# Fitting a minibinder to a PHD family protein

How does a small protein cover a surface where greasy side chains lie beside charged ones? Burying hydrocarbon is generally favorable, but burying a charge strips away its water, a cost that a partner must repay. Our target, a protein from a Lactobacillus PHD family toxin-antitoxin system, poses this problem across its helices, strands and loops.

Target sequence: MVLAITQGDFRSYMKKYLDAVSNNETVYVARSHNRTVALISQEKLLAMEQYITAPKDSTEYDAAKVKLVELGMIPATTKVKGRK

Starting binder, 93 residues: DNLVFEALGFDPNNPPTRAERVADAKEFAEMFKEQLPDDKITMKTEFDKKLDAMLLIVTIIDKDGKITGPVFINFSGAKNAEKVSDLLLGLAQ

The predicted pose of the binder on its target:
């Protein structure tokens, strides 16, 4: 799940949102001047890196897509081949 | 898409510089220390070229030994930044 909150909300309820991140939720912290930041788990970070860097015809790319589906970062109906 | 970026306050036509992204990571590092004074906190700042993003990789251990490992991501408006944002929002293919 993706949560969008203010920086003041994050400061006031920090433990709550850190627990949410530990449960693989994504927290966006809205800030002025195009400075919005995201907090995610290291599991999500690694899955994104594998997806972006793996060769498109590789088993690593297919595995990355499966992982992203499991983490809710792409839809379950996503094309497994990823060549598009 | 651009509308999702604008709703979250992200403008692809005026992305933050690397120096601004480092400053933002440092600001959040200070916020963690300020708000969690009794926790054991270790932090590492890293620029991730694959994601075009400044990372603040954090380990927080509370007094009970519970471990939380958030990763702070701040990225530019380059094409990879849109792809990363789409993944974070569950909009990617």
């Amino acid at each position: 799940m993706v949560l969008a909150i203010t920086q003041g909300d994050f400061r006031s309820y920090m433990k709550k949102y850190l627990d949410a991140v530990s449960n693989n939720e994504t927290v966006y912290v809205a800030r002025s001047h195009n400075r919005t930041v995201a907090l995610i788990s290291q599991e999500k970070l690694l899955a994104m890196e594998q997806y972006i860097t793996a060769p498109k015809d590789s088993t690593e790319y297919d595995a990355a897509k499966v992982k992203l589906v499991e983490l809710g970062m792409i839809p379950a109906t996503t094309k497994v081949k990823g060549r598009k | 898409d651009n509308l999702v970026f604008e709703a979250l306050g992200f403008d692809p036509n005026n992305p933050p510089t690397r120096a601004e992204r480092v400053a933002d990571a440092k600001e959040f590092a200070e916020m963690f220390k300020e708000q969690l004074p009794d926790d054991k906190i270790t932090m590492k700042t890293e620029f991730d070229k694959k994601l075009d993003a400044m990372l603040l990789i954090v380990t927080i251990i509370d007094k009970d030994g519970k471990i939380t490992g958030p990763v702070f991501i701040n990225f530019s408006g380059a094409k990879n930044a849109e792809k990363v944002s789409d993944l974070l929002l569950g909009l990617a293919q």

Every structure here is predicted, and every verdict on binding is computed from those models rather than measured. Each step makes one or two substitutions in the current lead, the best binder so far, beginning with the starting design.

## The flanking helices and the loop after strand 1

Q: Would Gln93→Glu, at the binder's C-terminus, strengthen its grip on the target?

A: No, predicted binding stays roughly where it was. Gln93 makes a backbone hydrogen bond to target Tyr51, whereas glutamate only grazes target Ile74 and Pro75. That terminal bond seems dispensable, and the lead is unchanged.

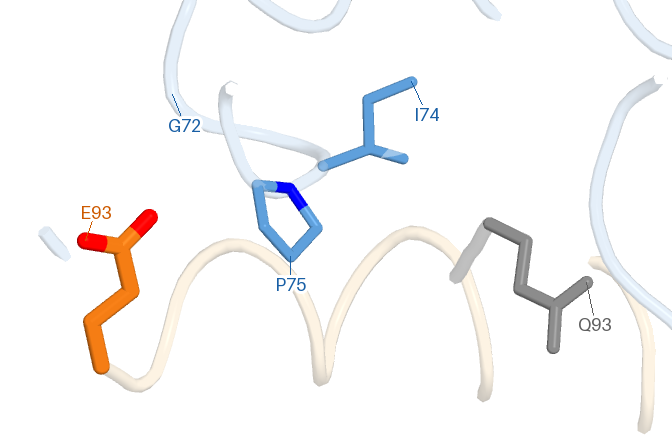
Gln93→Glu near target Gly72, Ile74 and Pro75, with the old binder overlaid on the new pose, the old side chain gray, the new one orange and target residues blue. In every panel, a dashed line is a polar contact in that particular model; a bond that most other predictions lack is treated as absent in the text.

Q: Claim: Asp24→Gln in helix 2, with Asp48→His in strand 1, makes a better binder. Agree or disagree?

A: Disagree; the prediction is about equal, so neither is kept. Binder position 24 gives up salt bridges to target Arg31 and Arg35 and simply rests against Arg35. His48 replaces a like-charge encounter with target Glu49 by a hydrogen bond. The loss and gain may cancel, though this step cannot separate them.

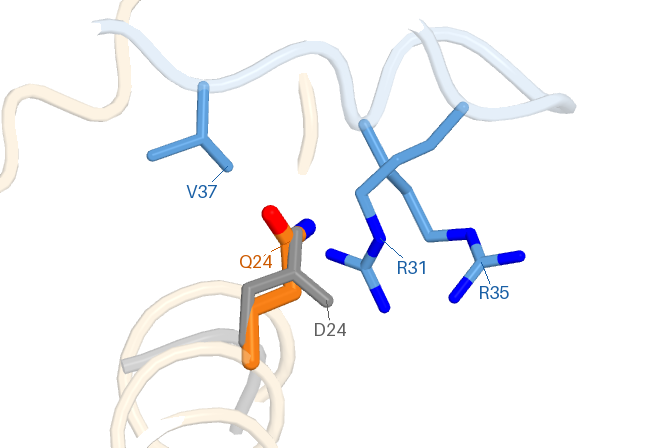
Asp24→Gln beside target Arg31, Arg35 and Val37.

Q: Does Leu89→Tyr, in helix 3, leave binding better or worse than the current lead's?

A: Neither; modelled binding looks about equal, and leucine stays. Leu89 lies against target Tyr28, while tyrosine finds no lasting partner, and binder Leu88 loses target Ile40. This lead apparently tolerates those losses.

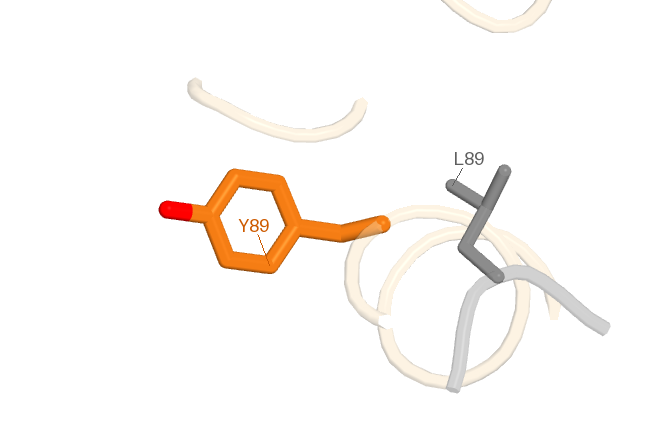
Leu89→Tyr, with the old binder overlaid on the new pose and no target residue near enough to draw.

Q: Would Leu51→Arg, in the loop after strand 1, tighten the grip?

A: No, it weakens the predicted grip and is dropped. Leucine nestles against target Leu45, Met48 and Glu49. Arginine makes no consistent contact, and neighboring binder Lys50 loses target Glu49 and Thr53. Despite the nearby acid, this patch seems to prefer hydrocarbon to a positive charge.

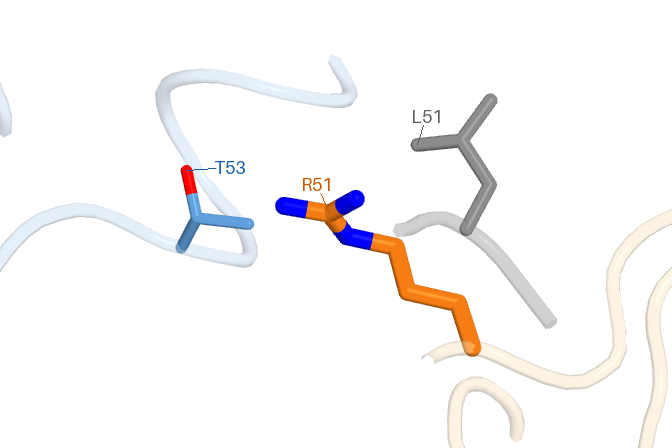
Leu51→Arg near target Thr53, with the old binder overlaid on the new pose.

## Strand 3 and the interface margins

Q: Claim: Asp48→Ala, with Phe72→Met in strand 3, beats the current lead. Agree or disagree?

A: Disagree; computed binding is about equal, and the lead stands. Alanine removes the negative charge near target Glu49. Phe72 only brushes target Ala38, whereas Met72 lies against target Ile40, Gln42 and Leu45 and forms a backbone hydrogen bond with Ile40. The contacts do not explain why this brings no gain.

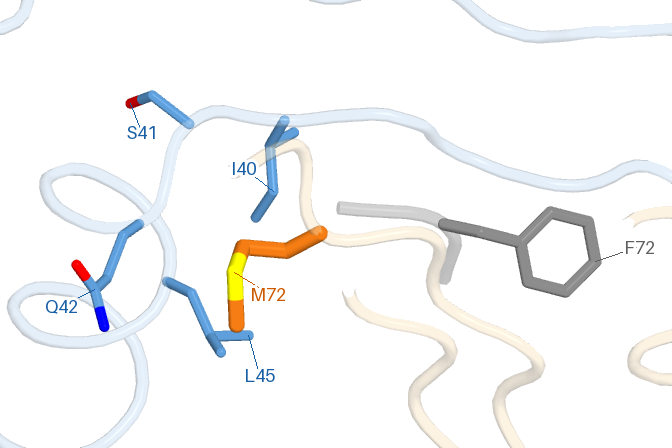
Phe72→Met with target Ile40, Ser41, Gln42 and Leu45, the old binder overlaid on the new pose.

Q: Is binding better or worse with Pro16→Gln, in the loop before helix 2?

A: Neither; it is predicted to be about equal, so proline remains. Proline skims target Asn34 and Arg35. Glutamine settles against Arg35 while binder Glu20 loses that same partner, which may amount to an even trade, although binder Phe72 also picks up target Leu39.

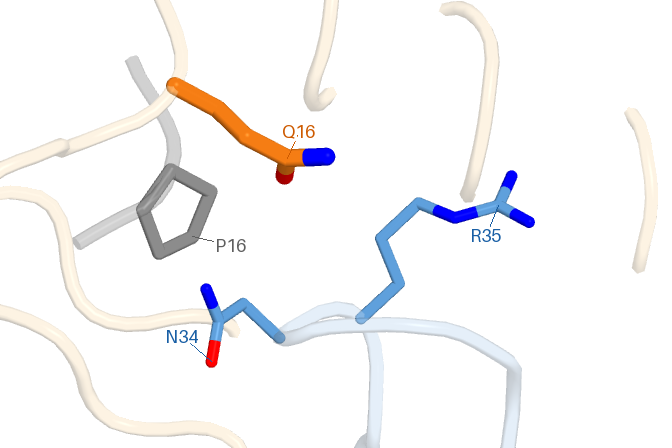
Pro16→Gln beside target Asn34 and Arg35.

Q: Would Gln93→Ile give the binder a firmer hold?

A: No, expected binding hardly moves, and the lead stays. The backbone hydrogen bond to target Tyr51 gives way to a glancing touch. With an acid and a hydrophobic residue both tolerated, the terminus probably contributes little.

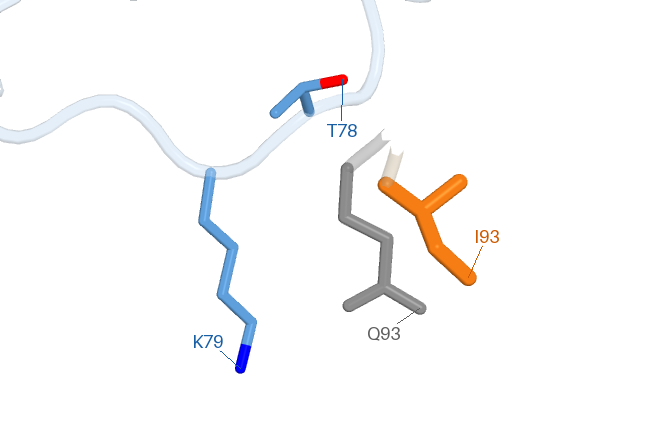
Gln93→Ile near target Thr78 and Lys79.

Q: Claim: Phe72→Tyr alone makes a better binder. Agree or disagree?

A: Disagree; it is about equal in the model and is not kept. In place of a faint contact with target Ala38, tyrosine gains the same packing and backbone bond as methionine, plus a hydrogen bond to target Gln42. Additional contacts need not improve a prediction.

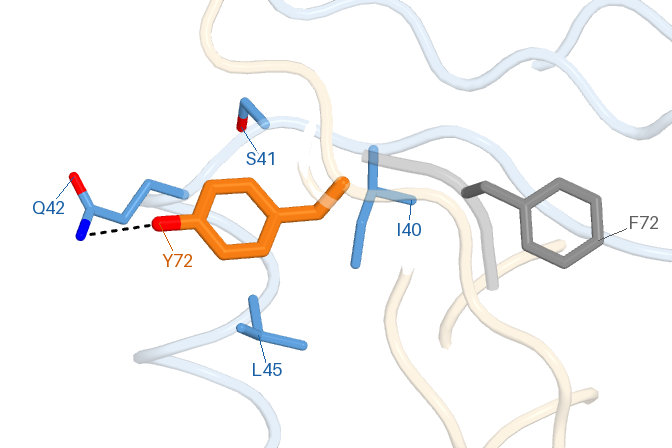
Phe72→Tyr with target Ile40, Ser41, Gln42 and Leu45, the old binder overlaid on the new pose.

## Along helix 2

Q: Does Met31→Arg leave the binder holding on better or worse?

A: Far worse, by prediction, so methionine stays. Met31 sits among target Gln7, Phe10, Arg11 and Met14, while the variant cannot be placed reliably on the target. A plausible reason is that arginine brings charge into a partly nonpolar site beside another arginine.

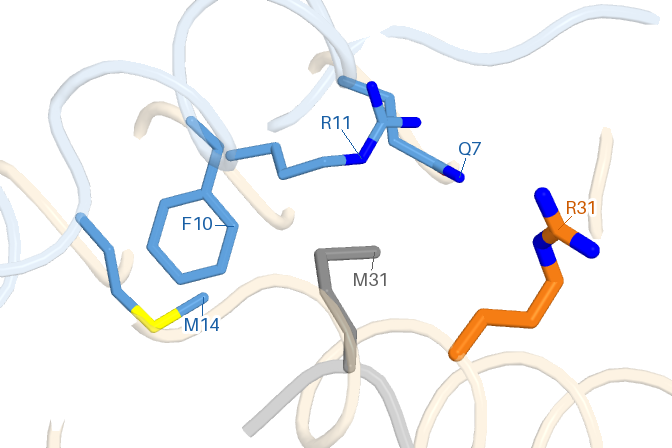
Met31→Arg, overlaid on the earlier design's pose, with target Gln7, Phe10, Arg11 and Met14.

Q: Would Gln35→Glu in helix 2, with the loop substitution Lys50→Ser, strengthen the grip?

A: No, modelled binding stays about level, and neither is adopted. Glu35 keeps glutamine's contacts with target Arg11 and Met14 and adds a salt bridge to Arg11. The short serine scarcely reaches target Glu49 and Thr53, where lysine rests. The effects may offset each other, or both may be small.

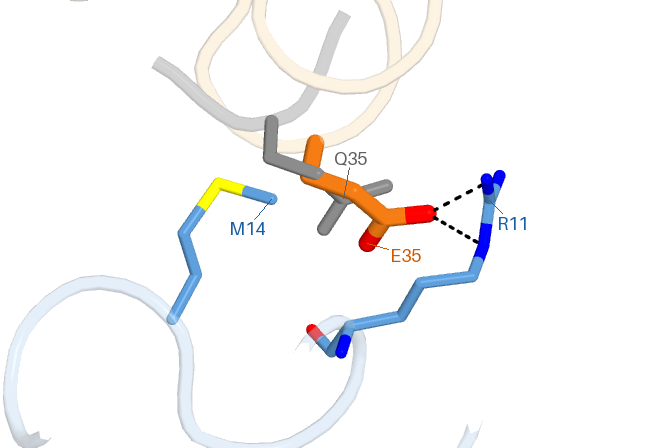
Gln35→Glu beside target Arg11 and Met14.

Q: Claim: Glu20→Asn, early in helix 2, improves on the current lead. Agree or disagree?

A: Disagree; the prediction is about equal, and glutamate remains. Both side chains lean on target Arg35, suggesting that this contact needs no negative charge. Elsewhere, binder Leu88 and Leu89 lose target Ile40 and Tyr28 respectively, without evident cost.

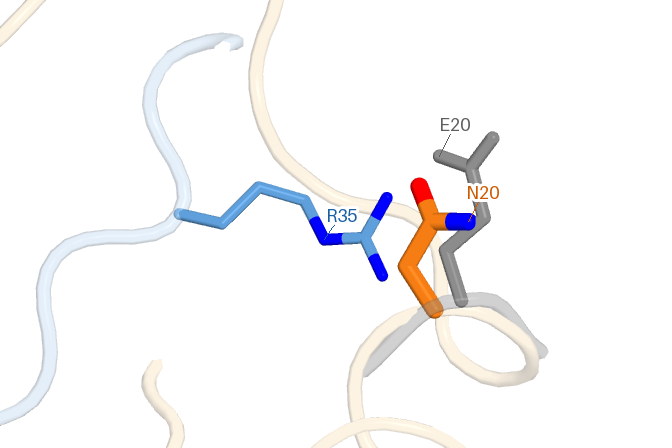
Glu20→Asn beside target Arg35.

## Strand 3, helix 3 and the loop between them

Q: Do Pro70→Val and Phe72→Ile, both in strand 3, leave binding better or worse?

A: Better, in the prediction, and this variant becomes the current lead. Pro70 and Phe72 only graze target Ile40 and Ala38. Now Val70 fits against target Leu18, Val21 and Leu39, and Ile72 against target Val37 and Leu39. Binder Val84 also gains target Met48 and binder Leu89 gains target Val2, while binder Met31 loses target Met14.

Valine and isoleucine are beta-branched and favor strands, and replacing proline restores a backbone NH. The strand may therefore fit this nonpolar surface better, but neither substitution can take the credit alone.

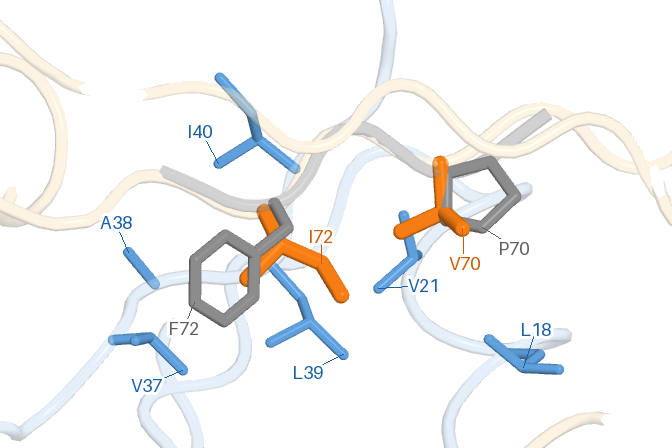
Pro70→Val and Phe72→Ile with target Leu18, Val21 and Val37 through Ile40.

Q: Would Glu20→Pro in helix 2, with Leu87→Lys in helix 3, strengthen this lead's grip?

A: No, the predicted grip is far weaker, and both are discarded. In the lead, Glu20 meets target Arg35 and Leu87 covers target Met48 and Tyr51; the variant has no dependable bound arrangement. Proline may disturb its helix, and lysine may resist burial. Either or both could be responsible.

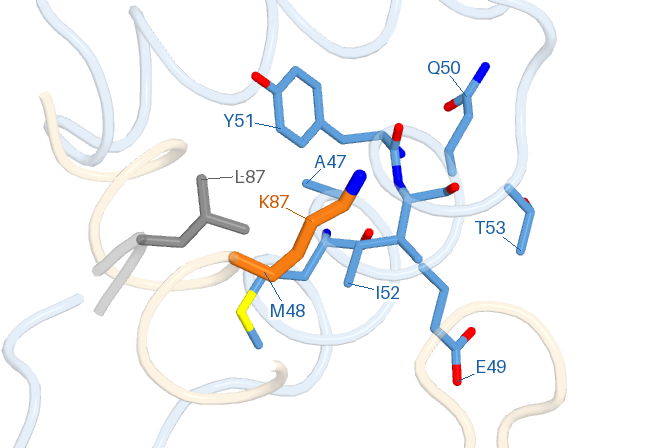
Leu87→Lys, overlaid on the earlier design's pose, with target residues including Met48, Tyr51 and Ile52.

Q: Claim: Leu88→Pro, in helix 3, gives a better binder. Agree or disagree?

A: Disagree; it is predicted to bind worse, so leucine stays. Leu88 spans target Thr26, Tyr28, Ile40 and Met48. Proline merely brushes target Tyr28 and Met73, and binder Val84 loses target Met48. Shorter reach and a disturbed helix are both likely costs.

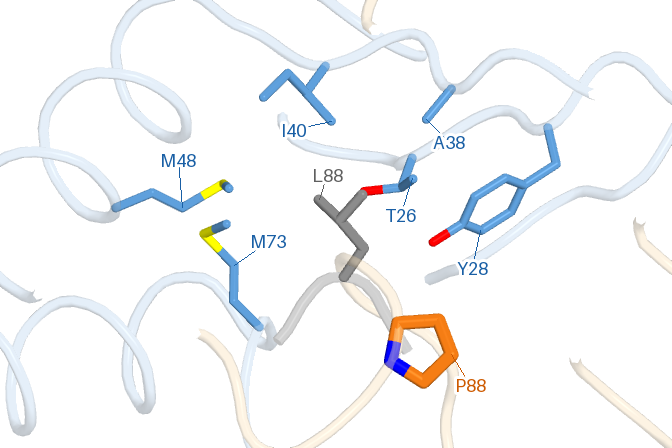
Leu88→Pro with target residues including Thr26, Tyr28, Ile40, Met48 and Met73.

Q: Is binding better or worse with Phe75→Leu, in the loop after strand 3?

A: Worse, as computed, and the lead stands. Phenylalanine lightly touches target Tyr28 and Ala38, leucine holds no contact, and binder Leu51 loses target Met48. These small changes hardly explain the result; perhaps the ring supports the binder's own shape.

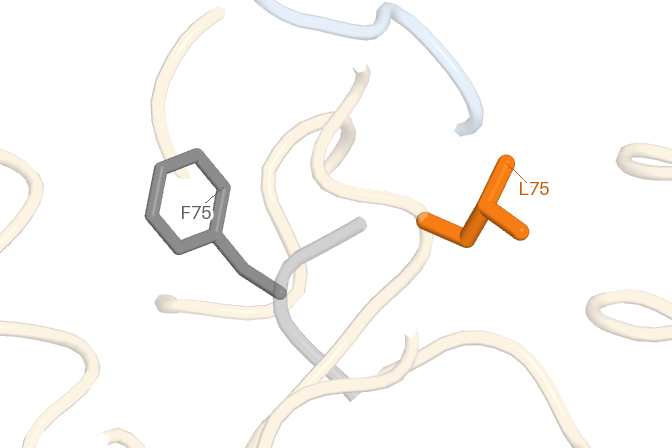
Phe75→Leu, with the old binder overlaid on the new pose and no target residue near enough to draw.

Q: Would Leu87→Arg, by itself, tighten the hold?

A: No, it loosens the modelled hold and is dropped. Arginine fails to maintain leucine's contacts with target Met48 and Tyr51. Binder Lys83 also loses target Ile52, and binder Leu88 loses target Thr26. This single substitution suggests more directly than the paired lysine change that positive charge suits this site poorly.

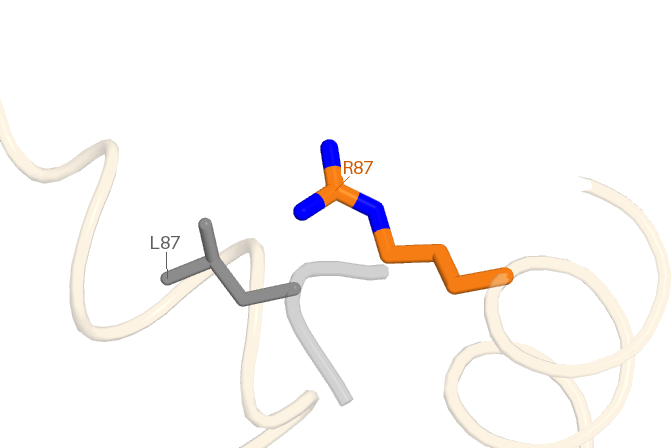
Leu87→Arg, with the old binder overlaid on the new pose and no target residue within drawing range.

Q: Claim: Leu89→Phe outperforms the current lead. Agree or disagree?

A: Disagree; predicted binding is worse, and leucine remains. Both residues lie against target Val2 and Tyr28. Elsewhere, binder Phe75 gains packing with target Tyr28, while binder Gln35 and Leu51 lose target Arg11 and Met48 respectively. No clear cause emerges, and since the earlier lead tolerates tyrosine here, ring size alone is a doubtful explanation.

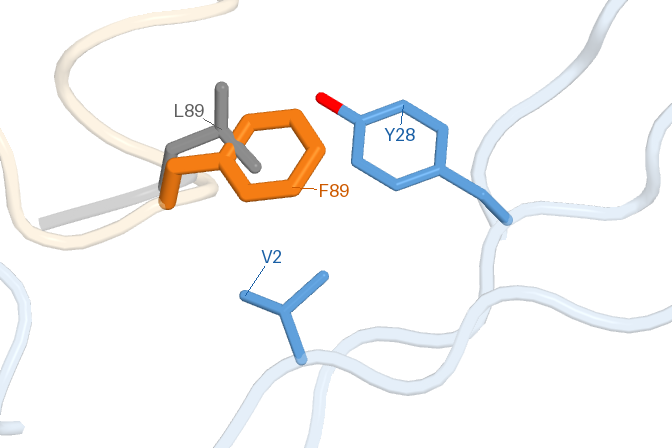
Leu89→Phe beside target Val2 and Tyr28.

## Polar neighbors of helix 2 and strand 3

Q: Does Gln35→Glu on its own leave binding better or worse?

A: Neither; computed binding looks about equal, so glutamine stays. Glutamate again keeps the contacts with target Arg11 and Met14 and adds a salt bridge to Arg11, while binder Met31 regains target Met14. Competition from water may leave the bridge with little net value.

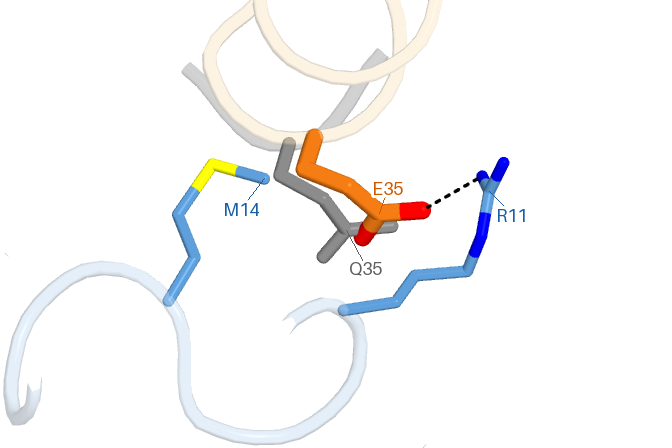
Gln35→Glu with target Arg11 and Met14.

Q: Would Gly69→Lys, in strand 3, strengthen the grip?

A: Yes, it strengthens predicted binding and becomes the current lead. Glycine skims target Val21, Ile40 and Ser41, lysine only grazes target Ser41 and Gln42, and binder Val70 loses target Leu18. The contacts do not account for the gain. Replacing a flexible glycine may steady the strand.

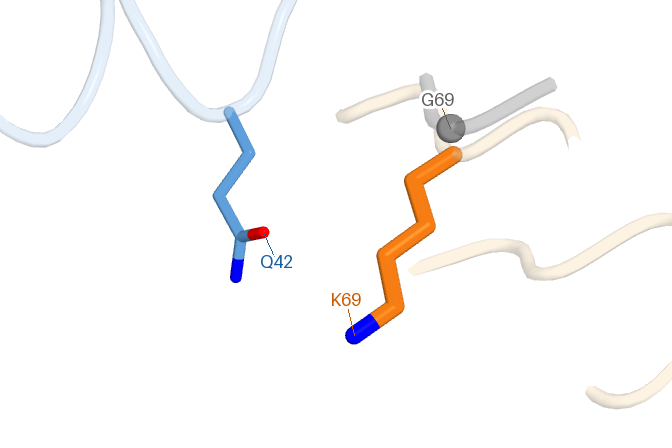
Gly69→Lys near target Gln42.

## The whole interface

The best design carries Gly69→Lys, Pro70→Val and Phe72→Ile. It is predicted to bind far better than the start, with a confidently modelled interface.

Final binder: DNLVFEALGFDPNNPPTRAERVADAKEFAEMFKEQLPDDKITMKTEFDKKLDAMLLIVTIIDKDGKITKVVIINFSGAKNAEKVSDLLLGLAQ

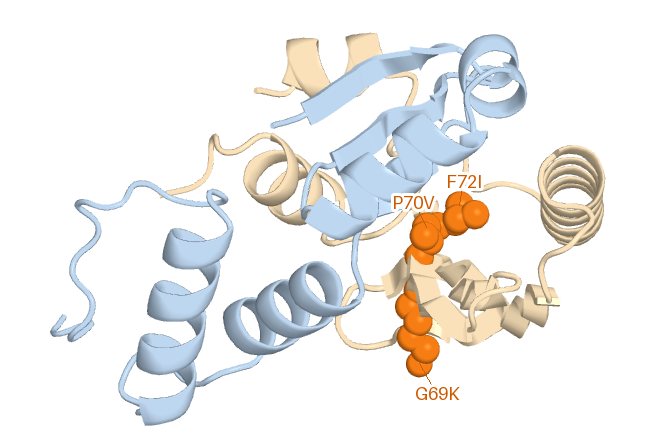
The final complex, with the target pale blue, the binder pale orange and the side chains that differ from the start as orange spheres.

What does this target want from a binder? The predictions favor a strand with beta-branched hydrophobic residues at binder positions 70 and 72, taken together, facing target Val21, Val37 and Leu39, and with lysine over glycine at 69. In the final model, binder Val71 and Ile73 pair their backbones with target Ile40 and Ala38.

Around that strand, they favor nonpolar side chains: binder Met31 against target Phe10, binder Leu51, Leu87 and Leu88 around target Met48, and binder Phe75 and Leu89 left in place. Binder Phe28 and Phe32 also cover target Phe10, though no step tests them. The substitutions tried at binder positions 16, 24, 35, 48, 50 and 93 make little difference, even when they add a salt bridge.

The predictions argue against arginine at binder positions 31, 51 and 87, proline at 88, and the combination of proline at 20 with lysine at 87. They favor keeping the helices intact and the target's nonpolar patches covered, even where a nearby charge seems to invite a partner.